Interviewer: The nanobody covers a helix, a loop and a neighboring strand on the acetolactate synthase small subunit from Celerinatantimonas.

The target is: MNQHTFEMQTRSAPEVLERILRVTRHRGFTVKSMQMDELGSEQAIRIRFTVCSERSISLLFNQLNKLIDVAQINELCNDQQQKWA

The starting binder is: QVQLVESGGGSVQAGGSLRLSCAASGSTSGISAMGWYRQAPGKQRELVAAINDDGDTLYADFVKGRFTISRDNAKNTVYLQMNSLKPEDTAVYYCKAKSYGGGGRLRIISYWGQGTQVTVSS

Co-folded model of the target and the binder:
């Protein structure tokens, strides 16, 4: 079971969180944590999103990337090199 | 390392039409979506229309069927056909592209053009 954390920036739209969660569930990923902050001056949402699954994280990443409202995605790497940096 | 160049802006009378073009160059193979935003003086930049590489589109409510976004994947170009223009559409229109960041990491970043002025006189 692998765990992955994304930081995302999305447009502030009524359905964006629901759609992200629906895609996540549909692709077989379990949500471990989710934190969001509204960026009022930019009409955007910043989301830190931790998921786990036996499936490849690229499946979820590719589907999140198809959502037009998702503007930026950065995976916080779990490898030893990032931890030491 | 994506550059976006807008064209097609200008002045037109209310009821007229304009067609905006945005050409992407550089590392374009990772682009997954492109679109248009606008900013009028004293207002925040707002989405106008966007299209992803599956052809799904999103339009702002104020568009109300007057604008159509399309893309030419072979040339990495998107178009915004703007019909029935109103003085309220006067703004700087910005092209945006969403792309893989590269480098083997799972990363998506956005690139912006410098904007093209659209002016609609009554």
């Amino acid at each position: 079971m692998n765990q992955h954390t994304f930081e995302m920036q999305t447009r502030s739209a009524p359905e964006v969180l629901e759609r992200i969660l629906r895609v996540t569930r549909h692709r077989g990923f379990t949500v471990k944590s989710m934190q969001m902050d509204e960026l009022g001056s930019e009409q955007a949402i910043r989301i830190r999103f931790t998921v786990c699954s036996e499936r490849s994280i690229s499946l979820l990443f590719n589907q999140l990337n198809k959502l037009i409202d998702v503007a930026q995605i950065n995976e916080l790497c779990n490898d030893q090199q990032q931890k030491w940096a | 390392q994506v550059q976006l160049v807008e064209s097609g802006g200008g002045s037109v009378q209310a009821g007229g039409s304009l067609r905006l073009s945005c050409a992407a160059s550089g590392s374009t193979s990772g682009i997954s979506a492109m679109g248009w935003y606008r900013q009028a003086p004293g207002k925040q930049r707002e989405l106008v229309a966007a299209i992803n590489d599956d052809g799904d589109t999103l339009y702002a409510d104020f568009v109300k069927g007057r604008f159509t976004i399309s893309r030419d994947n072979a040339k990495n170009t998107v178009y915004l056909q703007m019909n029935s223009l109103k003085p309220e559409d006067t703004a700087v229109y910005y092209c945006k592209a969403k792309s893989y960041g590269g480098g083997g990491r799972l990363r998506i970043i956005s690139y912006w053009g410098q904007g093209t002025q659209v002016t609609v006189s009554s």

How are its mutants judged?

Designer: Structures and outcomes alike are computed, by comparing predicted interfaces, and nothing is measured. Numbering is sequential along each chain, with no antibody scheme. Mutated residues are the binder's, and their contacts are the target's.

Interviewer: R107 hydrogen-bonds to N74, and S110 to the backbone of A71. What do R107G and S110A do?

Designer: Predicted affinity is far lower, and no reliable pose emerges. Both side chains lose their ability to hydrogen-bond, which may loosen the hold on the target's strand.

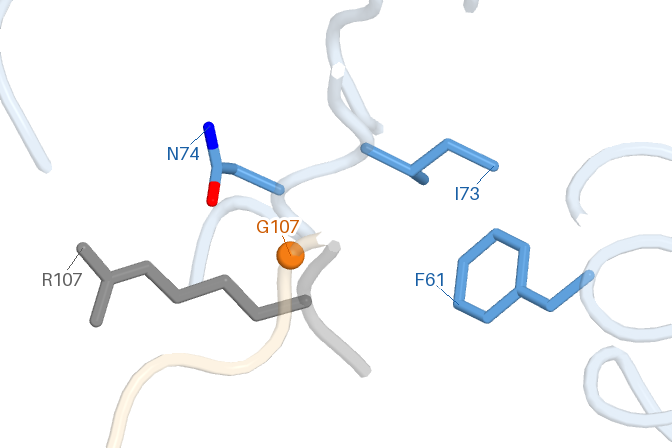
R107G near target F61, I73 and N74, with the old side chain gray, the new orange and the target blue. In every panel, a dashed line is a polar contact in that particular model; the text follows the consensus of the predictions, so the two can differ.

Interviewer: And R107T with I108P? I108 touches F61, N65, Q72 and I73, pairing backbones with I73.

Designer: That is computed to be very unfavorable, leaving the binder's placement uncertain. Proline lacks a backbone NH, so it plausibly disrupts strand pairing.

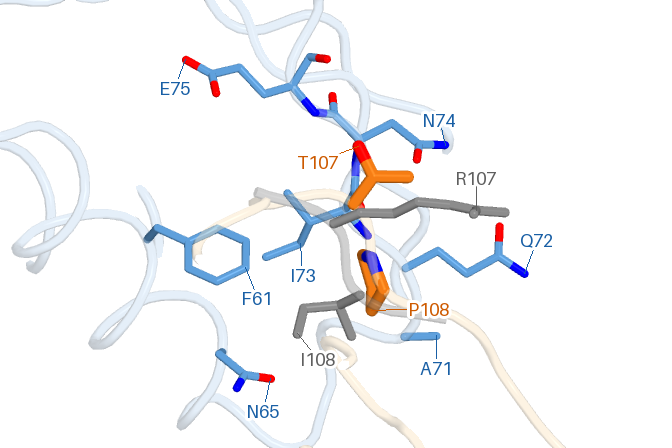
I108P and R107T overlaid on the earlier pose, near target F61, N65 and I73.

Interviewer: What about I108V with L58R, where leucine rests against I68?

Designer: The modelled interface improves, and both mutations carry forward. V108 keeps the I73 pairing. R58 still touches I68 and adds salt bridges to E15 and D69, which may outweigh repulsion from target R11 and R19.

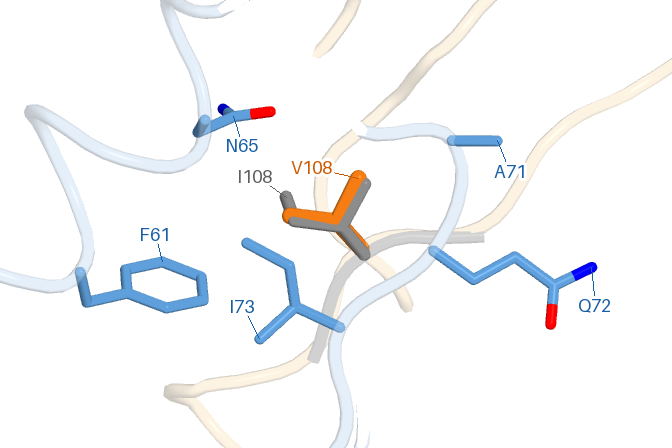
I108V beside target F61, N65 and I73.

Interviewer: S32 hydrogen-bonds to N65, while Y100 lies against F61 and N65 and bonds to N62 and N65. How do S32G and Y100L fare?

Designer: This mutant is expected to be a stronger binder and becomes the best design so far. L100 retains the packing, G32 only grazes the helix, and binder G30 gains a backbone bond to N65, although binder R58 loses E15. Smaller residues may let the loops settle against the helix.

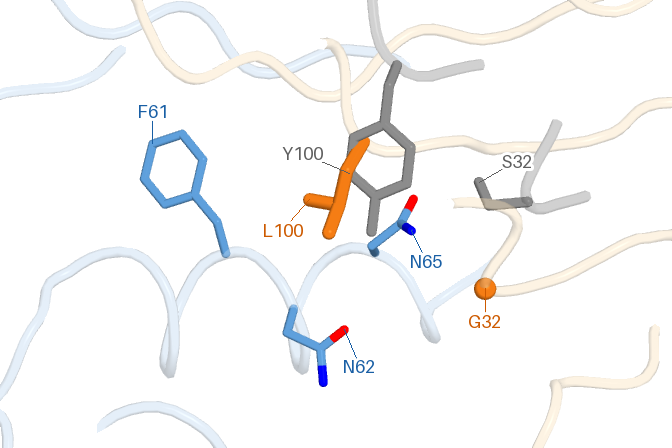
Y100L and S32G with target F61, N62 and N65.

Interviewer: A50 touches I68, and V108 now touches N65 and I73. What follows from A50V and V108F?

Designer: The modelled interface deteriorates sharply. V50 keeps I68, and F108 adds L64, V70 and Q72. These contacts don't explain the loss, though crowding is possible.

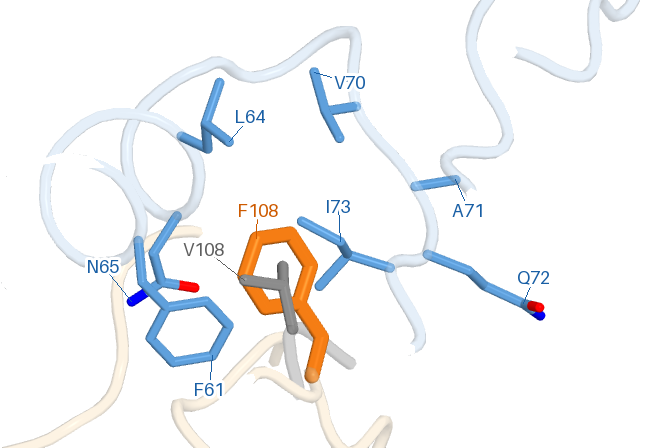
V108F among target L64, N65, V70, Q72 and I73.

Interviewer: Take A33D and S110Y. A33 sits against K66, and S110 bonds to A71 through both backbone and side chain.

Designer: A much weaker binder is expected. D33 reaches L67 and I68, while Y110 loses the backbone pairing with A71. Placing a charge among hydrophobic residues may be costly.

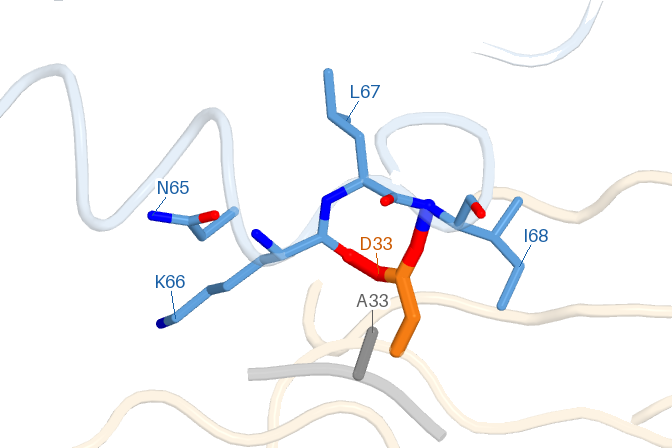
A33D beside target K66, L67 and I68.

Interviewer: N52 leans on K66. What happens with N52E and S110L?

Designer: Predicted affinity drops steeply, with no dependable pose. Leucine cannot make serine's side-chain bond to A71, which may contribute.

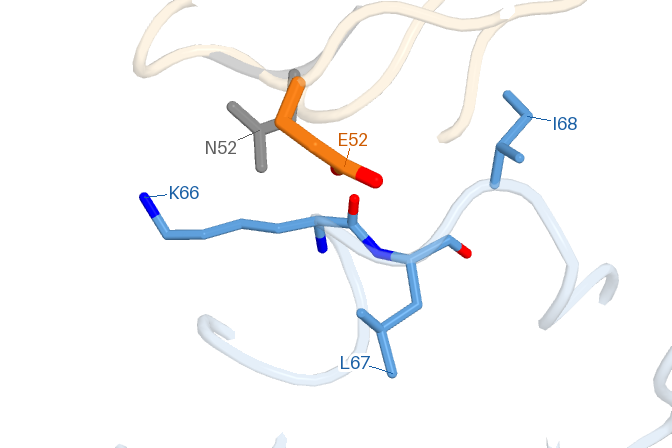
N52E overlaid on the earlier pose, near target K66, L67 and I68.

Interviewer: And N52G with L100D, replacing the leucine against F61 and N65?

Designer: The pair is computed to be highly unfavorable, and the binding geometry is uncertain. Aspartate probably makes a poor partner for the aromatic ring of F61.

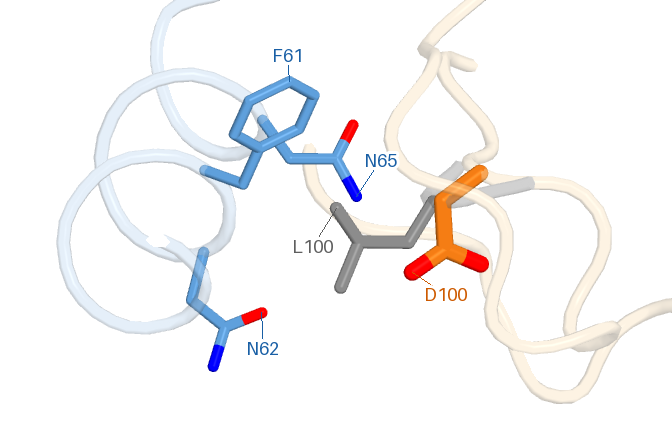
L100D near target F61, N62 and N65.

Interviewer: D54 forms a salt bridge with K66, and R105 brushes E75, L76 and C77. What of D54M and R105E?

Designer: The modelled interface is far worse. M54 touches K66 without pairing charges, and E105 has no lasting contact. The lost salt bridge and repulsion from target E75 could both matter.

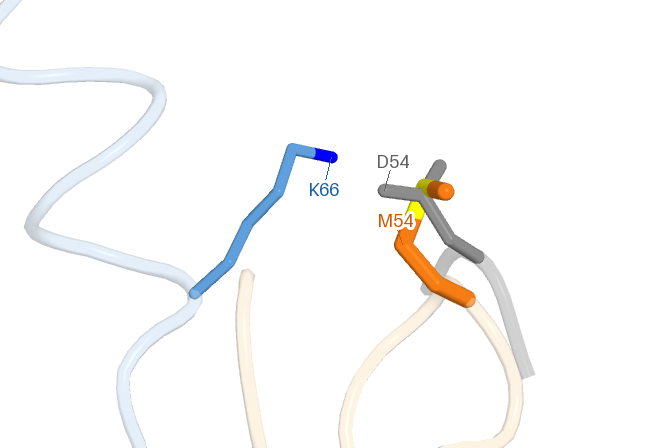
D54M beside target K66.

Interviewer: I31 only grazes N65. How about I31L with V108S, at the valine against N65 and I73?

Designer: Predicted affinity is much lower. L31 finds no stable partner, and S108 hydrogen-bonds to I73 but loses valine's packing. This suggests that polar bonds cannot replace nonpolar contact here.

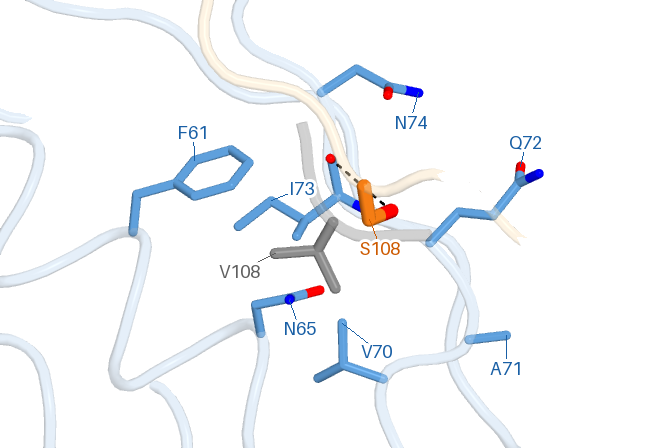
V108S near target N65, I73 and N74.

Interviewer: K98 bonds to the backbones of L64, N65, L67 and V70, and L106 touches I57, S58 and F61. What do K98M and L106P change?

Designer: Predicted affinity is essentially unchanged, and neither is kept. M98 lies against N65, L67, I68 and V70, while P106 retains F61. New hydrogen bonds from binder A33 and Y37 may offset those lost with lysine.

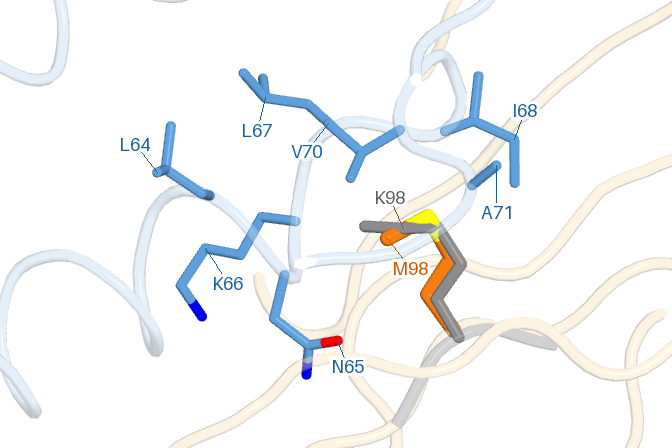
K98M among target L64, N65, L67, I68 and V70.

Interviewer: G35 scarcely reaches I68. Suppose G35L comes with N52M, at the asparagine against K66?

Designer: That is expected to be a far weaker binder. Both new side chains meet I68, while binder positions 33, 52 and 54 lose packing against K66. The added bulk may pry the loops off the helix.

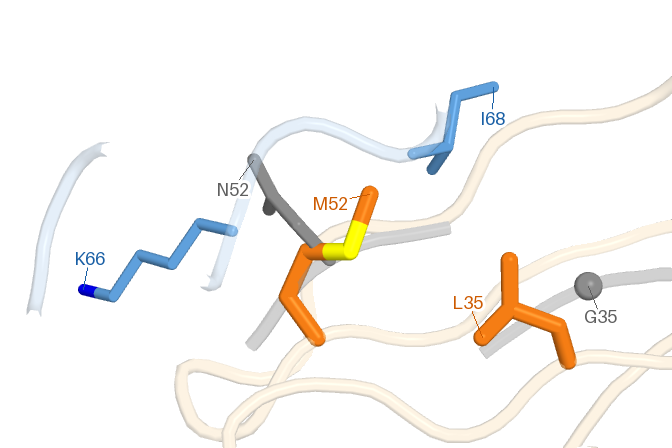
N52M and G35L with target K66 and I68.

Interviewer: What about R105I and V108M, changing the light contact near E75 and the packing against N65 and I73?

Designer: They are computed to be strongly unfavorable. I105 only skims E75, and M108 spreads onto V70, A71 and Q72. Binder D53 loses its salt bridge to K66, perhaps because the longer methionine disturbs the fit.

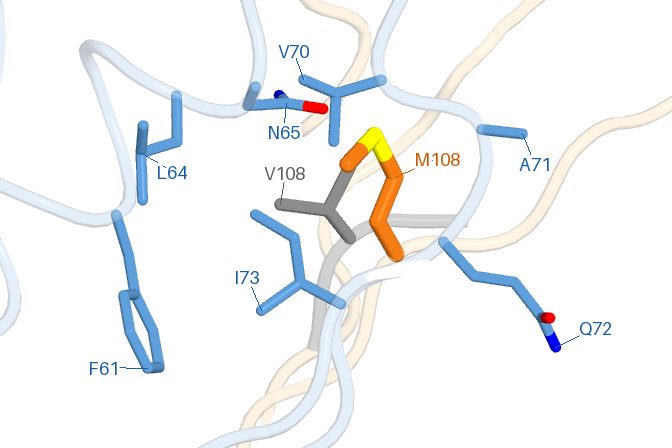
V108M beside target N65, V70, A71, Q72 and I73.

Interviewer: G32 lies at the fringe of N65 and K66. What if G32D accompanies D53S, at that salt bridge?

Designer: Predicted affinity is lower. D32 takes over the bridge to K66, and S53 hydrogen-bonds to it. Binder L47 and K96 lose contacts with I68, so relocating the charge may unsettle neighboring interactions.

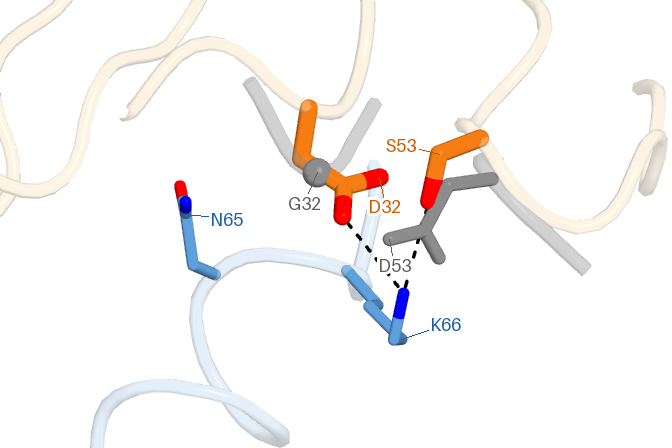
G32D and D53S with target N65 and K66.

Interviewer: And L106N with S110G, replacing the leucine on the helix and the serine bonded to A71?

Designer: The modelled interface deteriorates. N106 keeps F61 and bonds to E75 but leaves I57 and S58, while G110 hardly meets A71. The new bonds apparently fail to cover those losses.

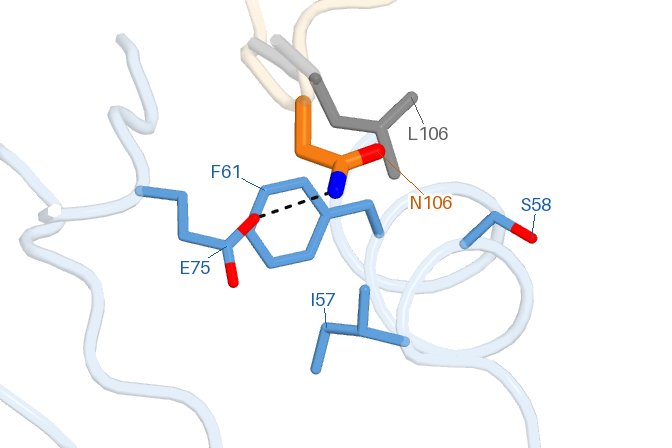
L106N near target I57, S58, F61 and E75.

Interviewer: S99 bonds through its backbone to N65, and R105 still just brushes E75 through C77. How do S99R and R105Y turn out?

Designer: Predicted affinity is higher, making this the best design so far. Y105 lies against E75, L76 and C77, and binder L106 gains a backbone bond to E75. R99 only grazes N65, so the ring's broad contact seems the likelier cause, though neither mutation is tested alone.

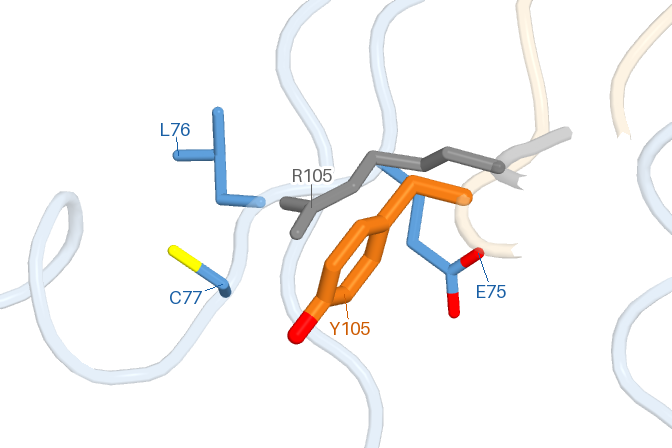
R105Y beside target E75, L76 and C77.

Interviewer: With that tyrosine in place and V108 against N65 and I73, what do the reversions Y105R and V108I do?

Designer: A weaker binder is expected, so neither stays. R105 misses L76, while I108 adds L64. Lost ring contact or a tighter squeeze against the helix could be responsible.

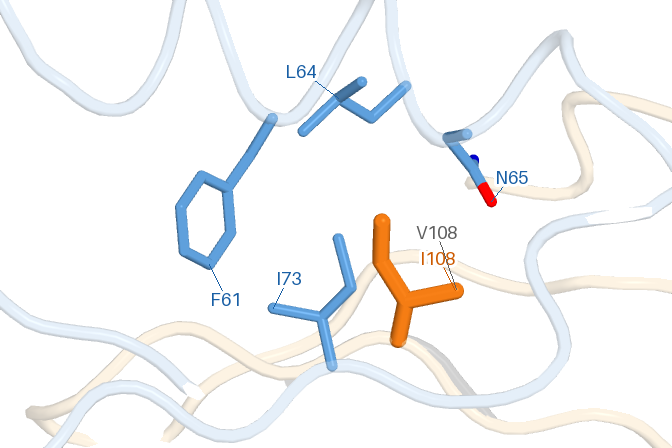
V108I among target F61, L64, N65 and I73.

Interviewer: L106 now touches S58 and F61 and pairs with E75, as V108 does with I73. What about L106R and V108H?

Designer: The modelled interface deteriorates greatly, and the binder shifts. R106 merely brushes A71, and H108 pairs with A71 instead of I73. These larger, polar residues probably suit the hydrophobic patch poorly.

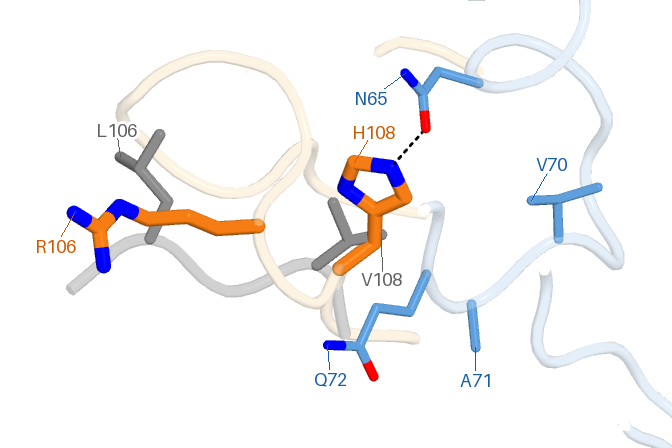
V108H and L106R near target N65, V70, A71 and Q72, with the old binder overlaid on the new pose.

Interviewer: Which design comes out best overall?

Designer: The one carrying S32G, L58R, S99R, Y100L, R105Y and I108V. Its predicted affinity is far higher than at the start, and its interface is modelled with confidence.

Its sequence is: QVQLVESGGGSVQAGGSLRLSCAASGSTSGIGAMGWYRQAPGKQRELVAAINDDGDTRYADFVKGRFTISRDNAKNTVYLQMNSLKPEDTAVYYCKAKRLGGGGYLRVISYWGQGTQVTVSS

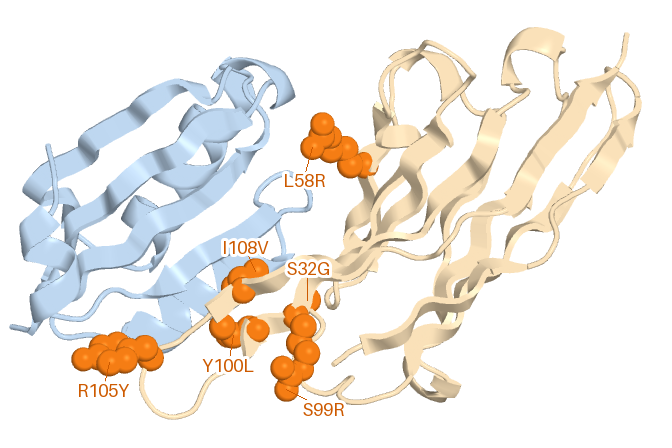
The final complex, target pale blue and binder pale orange, with side chains that differ from the start as orange spheres.

Interviewer: What does this target want from a binder?

Designer: The predictions favor a CDR3 that pairs backbones with the target's strand: L106 with E75, V108 with I73 and S110 with A71. They favor leucines at binder positions 100 and 106 against F61, a compact nonpolar residue at 108, a small hydroxyl at 110 and an aromatic ring at 105. Binder D53 and D54 supply negative charge for K66, R58 pairs with D69, and Y37, L47 and A50 surround I68. Binder K98 bonds to the backbone where the target's helix ends, though methionine is tolerated there alongside L106P.

Because the mutations come in pairs, single-residue lessons remain inferences. Still, the predictions argue against bulk, polarity or proline at binder position 108, replacing serine at 110, putting charge against target F61, and disturbing the contacts around target K66 and I68.